The target is a bacterial calcium-binding protein.

Target sequence: MIDEAVVDCYNESEQAMGLFTMIEESLSLPFPITIFGVQVTVEAVRQNDTGEVVAVCTRGRERQNIPIVDLPLPTPRPKGAEWIEAYRRWARGR

Starting nanobody, numbered consecutively along its chain: QVQLVESGGGLVQAGGSLRLSCTASGYTSDIRLMAWYRQAPGKERELVAAIFYGGITIYADSVKGRFTISRDNTKNTVSLQMDSLKPEDTAVYYCNAMRIGPDTGEPTQFWGQGTQVTVSS

Co-folded model of the target and the binder:
């Protein structure tokens, strides 16, 4: 999965963008998660100014970008979550 | 196995301040989220404040502007500065840490034993 996402990528910035693209294409959005006993909705994924993949999370009118590596995944996992797992492995190995 | 040790609780007069501290030990890699909860007599445990590894914070509405959460990732310590304390803040305060599975994203939570905070009128 990581290898598929980074085919023809020459640096970490291009690799992160490849993994983001696979997440964006594959992840079923929106989905709920529970953080600290509070349900929030993951509405979208983006890359921030440093190239990290973040989840756009909302509760009511509040919005917060949470690094995807910090995101607790629900059970059952949303469709496409395997690409989040691939991103986590890539981020840990760098 | 992760152990959490809280400190800093006690008795304080309304309007006063306390600082709670919690240190995680054991297998602490992949602890991404830390939090303080509280439970008053006869009530359910509720989130007070939480902090992500990178410093993003969440506060219960009832404590916004009065409480400040912070963490030291090198010491695996989370602190809660509690200012302008009210009698309704009286509760047992619990430290919580959440490990996020490095491959799966599966959350696992760990709890401290709690520290009593009592605010007298």

Every structure and every change in binding described here is a computer prediction, with nothing measured at the bench.

What does R32N+L33R+I100V+D103N do to the starting nanobody? In its CDR1, R32 forms a salt bridge with target D70, and L33 lies against target F36 and D70. In CDR3, I100 touches target P72, while D103 meets target R89 and pairs with target R92.

Result: The calculation strongly disfavors this design and finds no reliable binding position. Removing both salt-bridging charges and putting arginine beside a phenyl ring could each contribute. The start remains the working design.

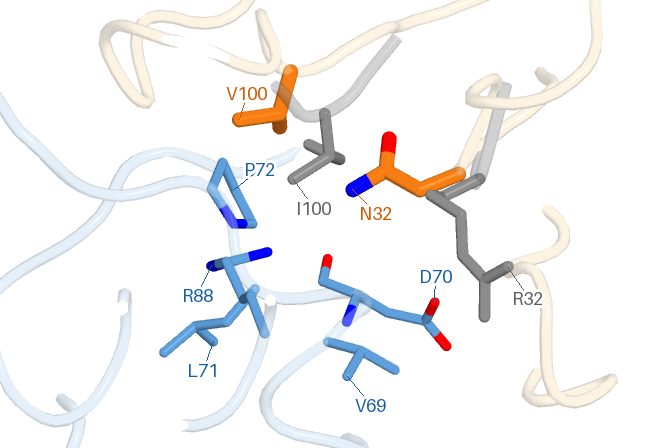
I100V and R32N overlaid on the earlier pose, with old side chains gray, new ones orange and target residues, including D70 and P72, blue. In every panel, a dashed line is a polar contact in that particular model; the text goes by what most predictions agree on, which may be fewer bonds.

How does F52R+P107I fare? F52, in CDR2, rests against target I35, I66 and D70, and P107, in CDR3, against target P72.

Result: It is heavily disfavored, with no dependable docked arrangement. Arginine probably suits the two target isoleucines poorly, and losing proline may loosen CDR3.

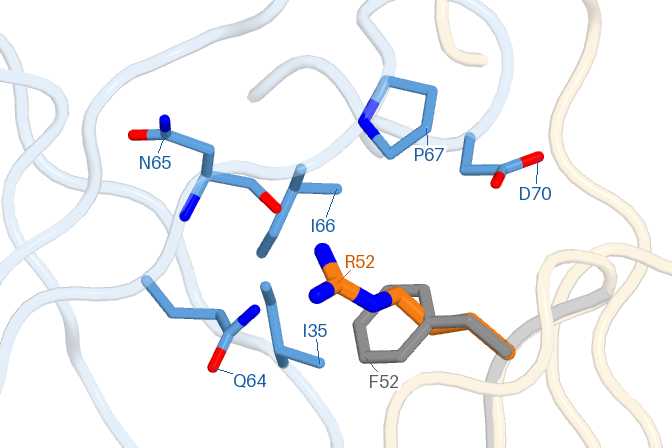
F52R overlaid on the earlier pose, near target I35, I66 and D70.

What about R32Y+F52G+G101S+D103Y? R32 and D103 supply the salt bridges to target D70 and R92, F52 covers target I35 and I66, and G101 in CDR3 grazes target R88.

Result: The calculation comes out strongly against it. Y32 turns to target R88 and R92, G52 only brushes target D70, and neither S101 nor Y103 keeps a steady partner. The lost charge pairing and missing ring are plausible costs.

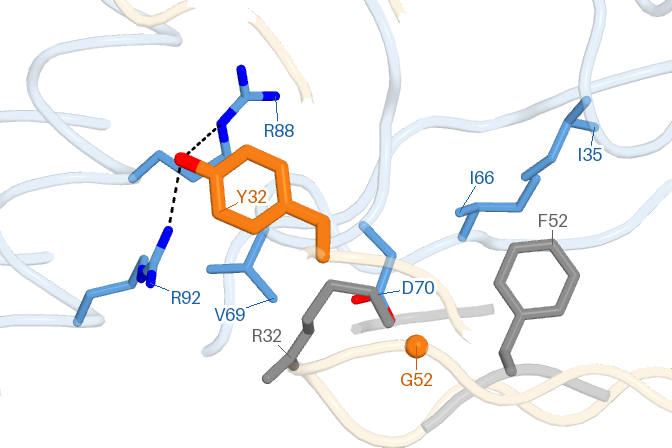
R32Y and F52G with target I35, I66, D70, R88 and R92.

What happens with F52L+D103S? F52 spans target I35, I66 and D70, and D103 sits against target R89 and R92.

Result: This design is disfavored. Of those three partners, L52 retains only target I66, and S103 skims target E85, R88 and R89 without a salt bridge. The edits may give up contact without supplying a replacement.

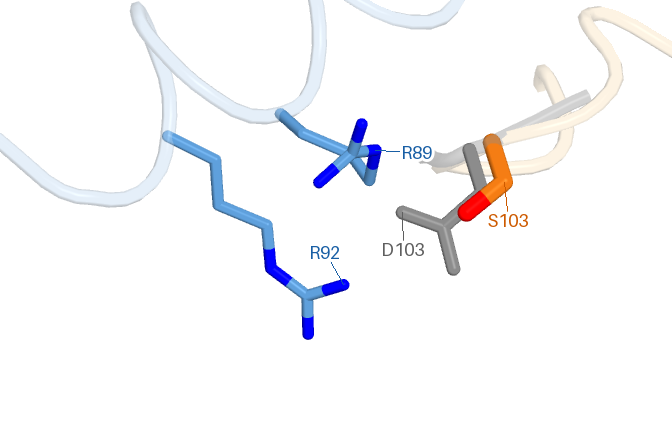
D103S beside target R89 and R92.

How does I100V+T104L compare? Both are in CDR3, where I100 touches target P72 and T104 makes only glancing contact with target L73 and E85.

Result: The calculation favors it, and it becomes the working design. V100 meets target D70, while L104 settles against target R77, A81 and E85. Binder D30 gains a salt bridge to target R92 as D103 loses its own, and the G101 backbone bonds to target R88, although two other backbone bonds disappear. Leucine probably suits the alanine and the carbon stretches of its charged neighbors, but the two edits share the credit.

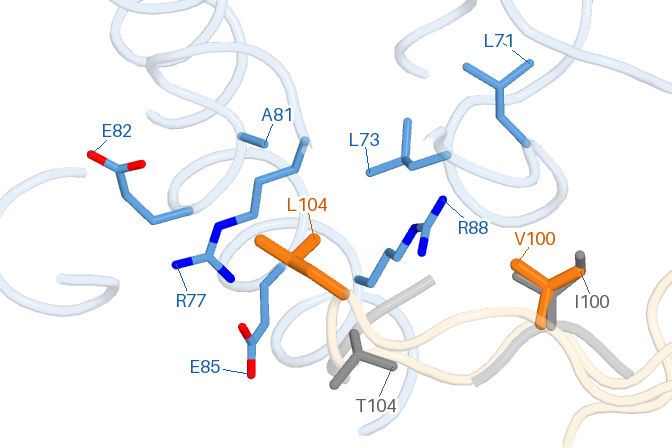
I100V and T104L with target L73, R77, A81, E85 and R88.

What does D30L+L33E+A50V+Y53G bring? In CDR1, D30 pairs with target R92 and L33 contacts target F36 and D70. In CDR2, A50 lies against target F36 and Y53 grazes target D70.

Result: It is strongly disfavored, and the nanobody cannot be placed with confidence. Likely liabilities include the missing salt bridge and a glutamate introduced near the target's acidic D70.

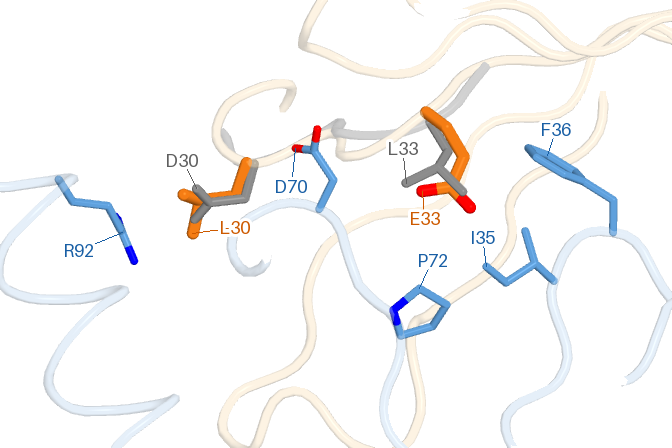
L33E and D30L overlaid on the earlier pose, near target F36, D70 and R92.

What is the effect of L33I+D103G? L33 contacts target F36 and D70, while D103 now only skims target E85, R88 and R89.

Result: The calculation is essentially indifferent, so the working design stays. I33 keeps target F36, and the G103 backbone hydrogen-bonds to target R88, but binder P102 loses contact with that arginine. Small gains and losses may cancel, and the aspartate appears dispensable here.

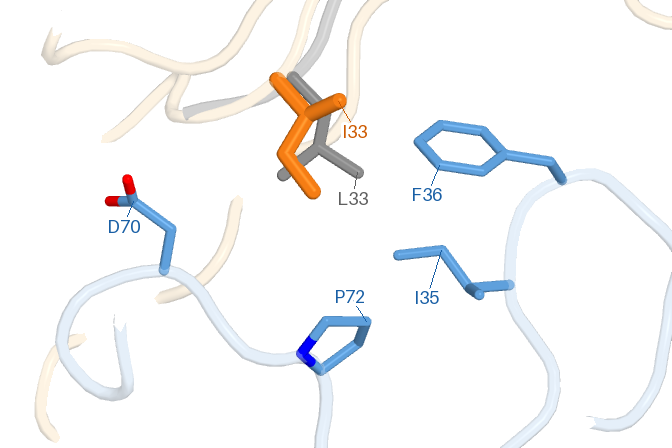
L33I among target I35, F36, D70 and P72.

How does D103L+P107T do? D103 lightly touches target E85, R88 and R89, and P107 lies against target P72.

Result: This pair is sharply disfavored. L103 makes only faint contacts, T107 has no steady partner, and binder P102 loses target R92. The leucine seems to gain little, while threonine gives up a nonpolar contact between two proline rings.

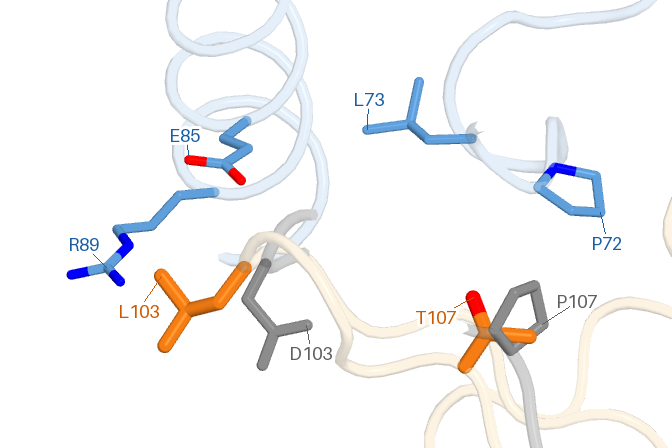
D103L and P107T with target P72, L73, E85 and R89.

What follows from D30G+L104T? D30 forms a salt bridge with target R92, and L104 nestles against target R77, A81 and E85.

Result: The calculation disfavors the change. G30 has no lasting target contact, T104 merely brushes target L73, E85 and R88, and the bond from binder G101 to target R88 goes. Both side chains probably become too short for their former partners.

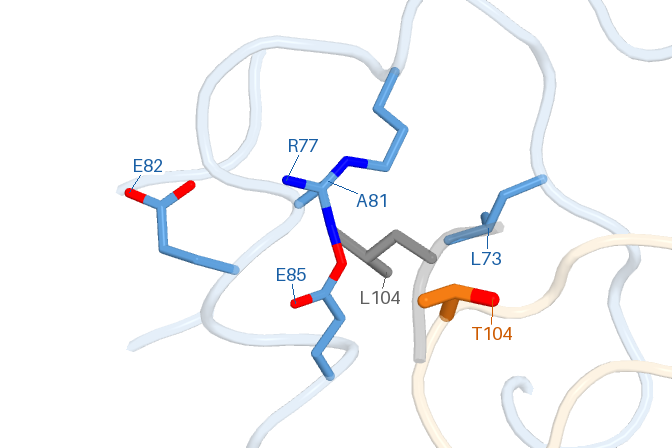
L104T near target L73, R77, A81 and E85.

Where does F52P+P107Y lead? In the working design, F52 touches target F36, I66 and D70, and P107 touches target P72.

Result: It is heavily disfavored, and no trustworthy complex emerges. Proline at 52 removes a backbone hydrogen-bond donor and may distort CDR2, while tyrosine at 107 is much bulkier and less constraining than proline.

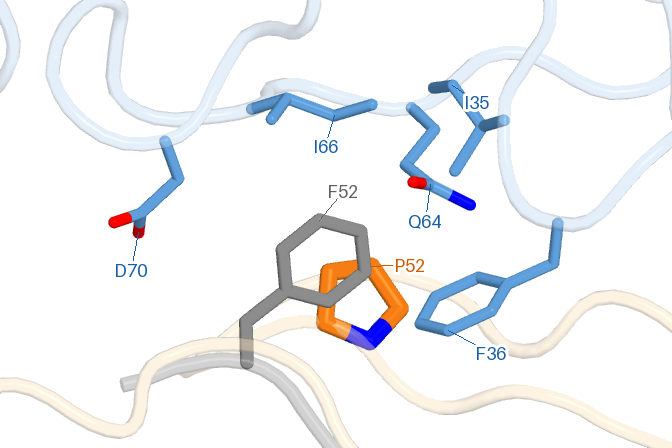
F52P with target I35, F36, I66 and D70.

What about L33I+I56Q? L33 lies against target F36 and D70, and I56, in CDR2, against target Q64.

Result: This design is favored and takes over as the working design. I33 touches target F36 and P72. Q56 runs along target Q64, N65 and I66 and hydrogen-bonds to the N65 backbone, while the backbones of binder G54 and T57 bond to target D70 and Q64. Glutamine's amide can engage a strand backbone as isoleucine cannot. That makes it the likelier contributor, since L33I was part of a neutral pair earlier, but neither is tested alone.

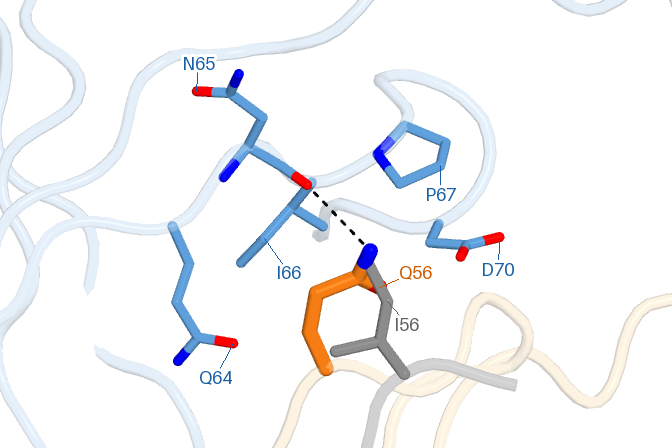
I56Q beside target Q64, N65, I66 and P67.

How does F52L+Y53F+I58F+D103G fare? In CDR2, F52 contacts target I35 and I66, Y53 grazes target D70, and I58 touches target V38. In CDR3, D103 skims target E85, R88 and R89.

Result: The calculation favors it, and all four edits enter the working design. L52 meets target D70, which F53 only brushes. F58 lies against target F36 and Q64, and the G103 backbone bonds to target R88. Binder I33 and A35 lose target F36, so the new ring may compensate for them. F52L was part of a disfavored pair earlier, and its value may depend on the accompanying residues.

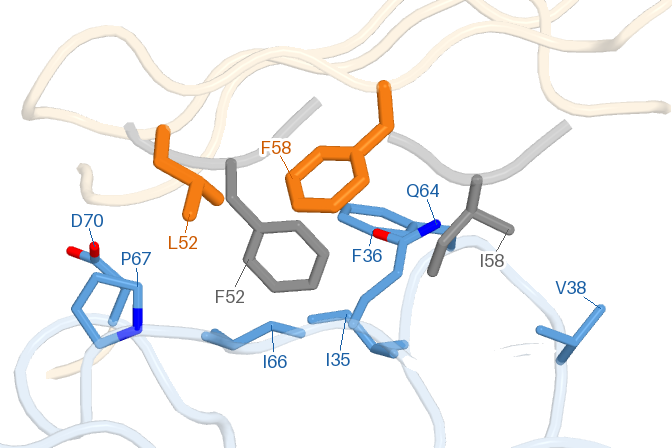
F52L and I58F with target I35, F36, V38, Q64, I66 and D70.

What does F53P+Q56S do? F53 is in slight contact with target D70, and Q56 hydrogen-bonds to the backbone of target N65.

Result: It is disfavored. P53 comes against target D70, but binder L52 loses that contact and S56 finds no steady partner. Serine is polar, yet probably too short to reach the strand.

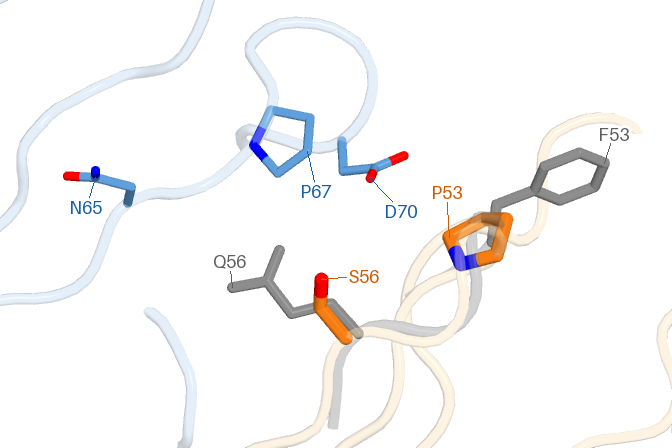
Q56S and F53P near target N65, P67 and D70.

What comes of D30E+P102R? D30 pairs with target R92, and P102, in CDR3, sits against target R88, R89 and R92.

Result: The calculation disfavors this pair. E30 preserves the salt bridge, but R102 only grazes target E85. The CDR3 backbone gives up bonds to target R88 and R92 while gaining others to target E85 and R77. Placing a positive charge among three arginines is the likelier problem.

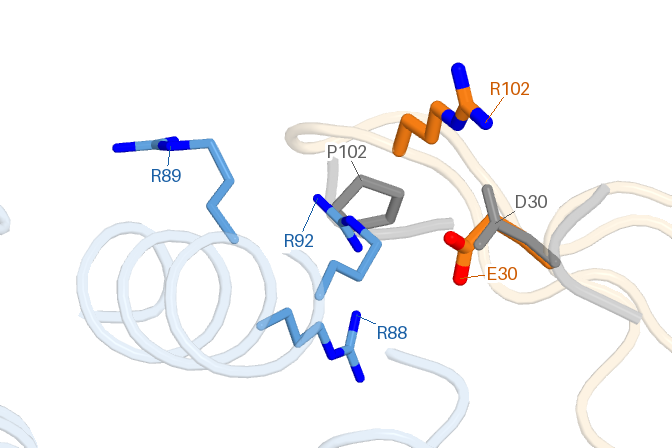
P102R and D30E with target R88, R89 and R92.

How does R32E+E106Q compare? R32 touches target V69 and pairs with target D70, though it also lies near the like-charged target R92. E106, in CDR3, hydrogen-bonds to target T75.

Result: It is strongly disfavored, leaving the binding position uncertain. Glutamine can still form hydrogen bonds, so suspicion falls mainly on the charge reversal facing target D70.

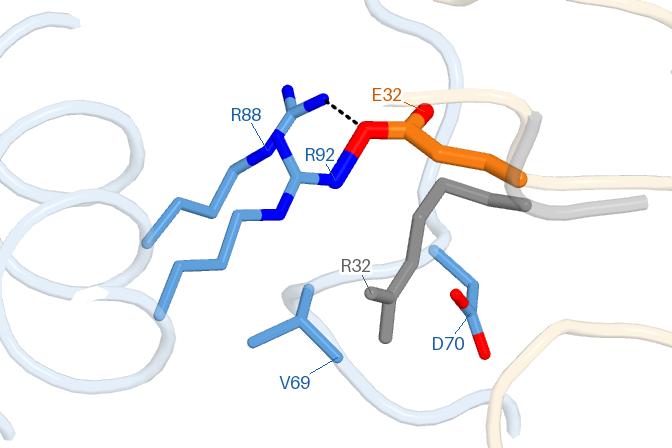
R32E among target V69, D70, R88 and R92.

And R32D+F58Y? R32 holds the salt bridge to target D70, and F58 rests against target F36 and Q64.

Result: The calculation weighs heavily against it and settles on no convincing pose. An acid at 32 probably repels target D70, outweighing any attraction to target R92. The tyrosine hydroxyl's effect cannot be separated out.

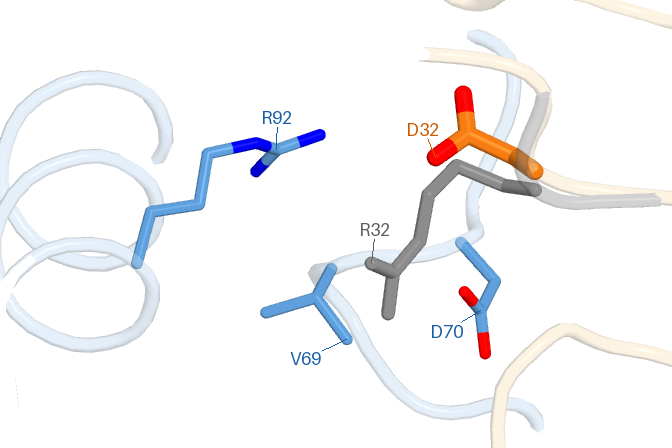
R32D overlaid on the earlier pose, near target V69, D70 and R92.

What happens with V100I+G103N+L104S+P107L, all in CDR3? V100 touches target D70, and the backbones of V100 and G103 bond to target R92 and R88, respectively. L104 contacts target R77, A81 and E85, and P107 contacts target P72.

Result: This design is sharply disfavored. I100 shifts to target P72 and N103 bonds to target R92, but S104 and L107 make only fleeting contacts, and binder D30 loses its salt bridge. The new hydrogen bonding apparently cannot offset those losses.

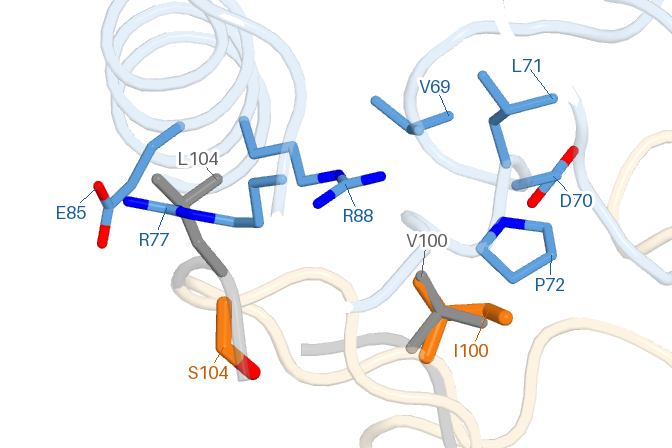
V100I and L104S with target D70, P72, R77, E85 and R88.

What is the effect of G101R+P107T? The G101 backbone hydrogen-bonds to target R88, and P107 lies against target P72.

Result: The calculation strongly disfavors it. R101 loses the bond and only skirts target R88 and R92, which share its charge. T107 still touches target P72, so any cost there may come from altered loop shape.

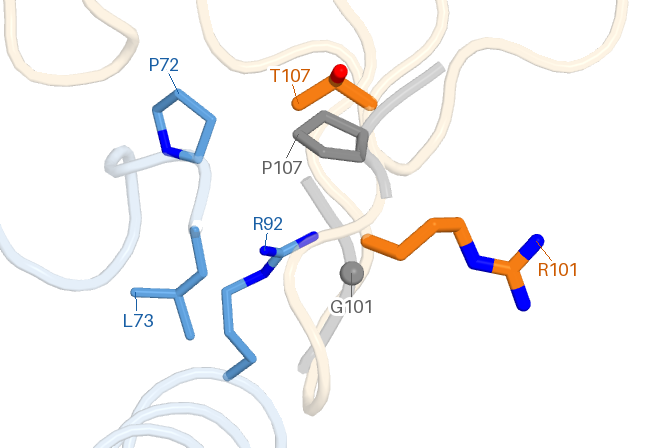
G101R and P107T near target P72, L73 and R92.

How does Q56G+V100I do? Q56 bonds to the backbone of target N65, while V100 touches target D70 and bonds through its own backbone to target R92.

Result: It is disfavored. I100 keeps both interactions and adds target P72, whereas G56 has no steady contact. The missing glutamine bond is the more apparent cost, consistent with the serine design.

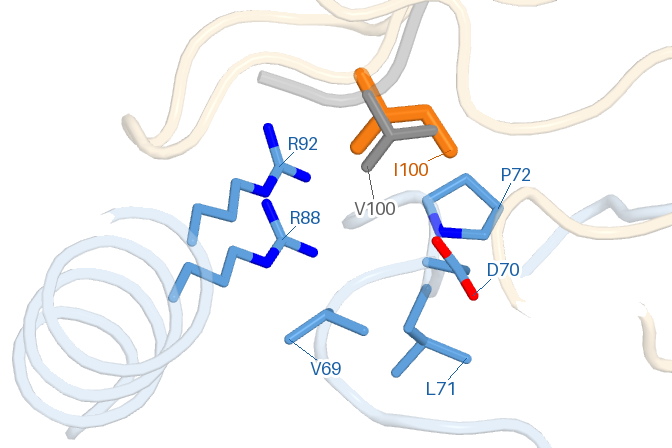
V100I with target V69, D70, P72 and R92.

The best design overall is the working design, L33I+F52L+Y53F+I56Q+I58F+I100V+D103G+T104L, which the calculation favors over the start by a wide margin and docks with confidence.

Final sequence: QVQLVESGGGLVQAGGSLRLSCTASGYTSDIRIMAWYRQAPGKERELVAAILFGGQTFYADSVKGRFTISRDNTKNTVSLQMDSLKPEDTAVYYCNAMRVGPGLGEPTQFWGQGTQVTVSS

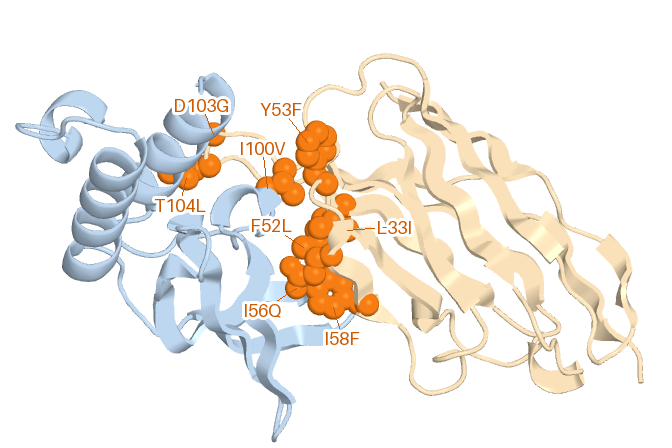
The whole final complex, with the target pale blue, the binder pale orange and side chains that differ from the start as orange spheres.

What does this target want from a binder? Because edits always come in groups, each preference is an inference. The predictions favor a nonpolar surround for target F36, supplied by binder Y37, L47, A50 and F58, with isoleucine at 33 against target I35. They favor arginine at 32 opposite target D70, and an acid at 30 opposite target R92. At 56, the preferred side chain is glutamine, long and polar enough to bond to the target N65 backbone.

In CDR3, the predictions favor valine, glycine, proline and glycine at 100 to 103, where the backbone bonds to target R88 and R92. They also favor leucine at 104 against target R77, A81 and E85, and proline at 107 against target P72. Every design that replaces R32 or P107 is strongly disfavored. The predictions further argue against charged residues at 33, arginine at 101 or 102 beside the target's arginine-rich helix, short side chains at 56 or 104, and arginine, glycine or proline at 52, where phenylalanine or leucine can serve.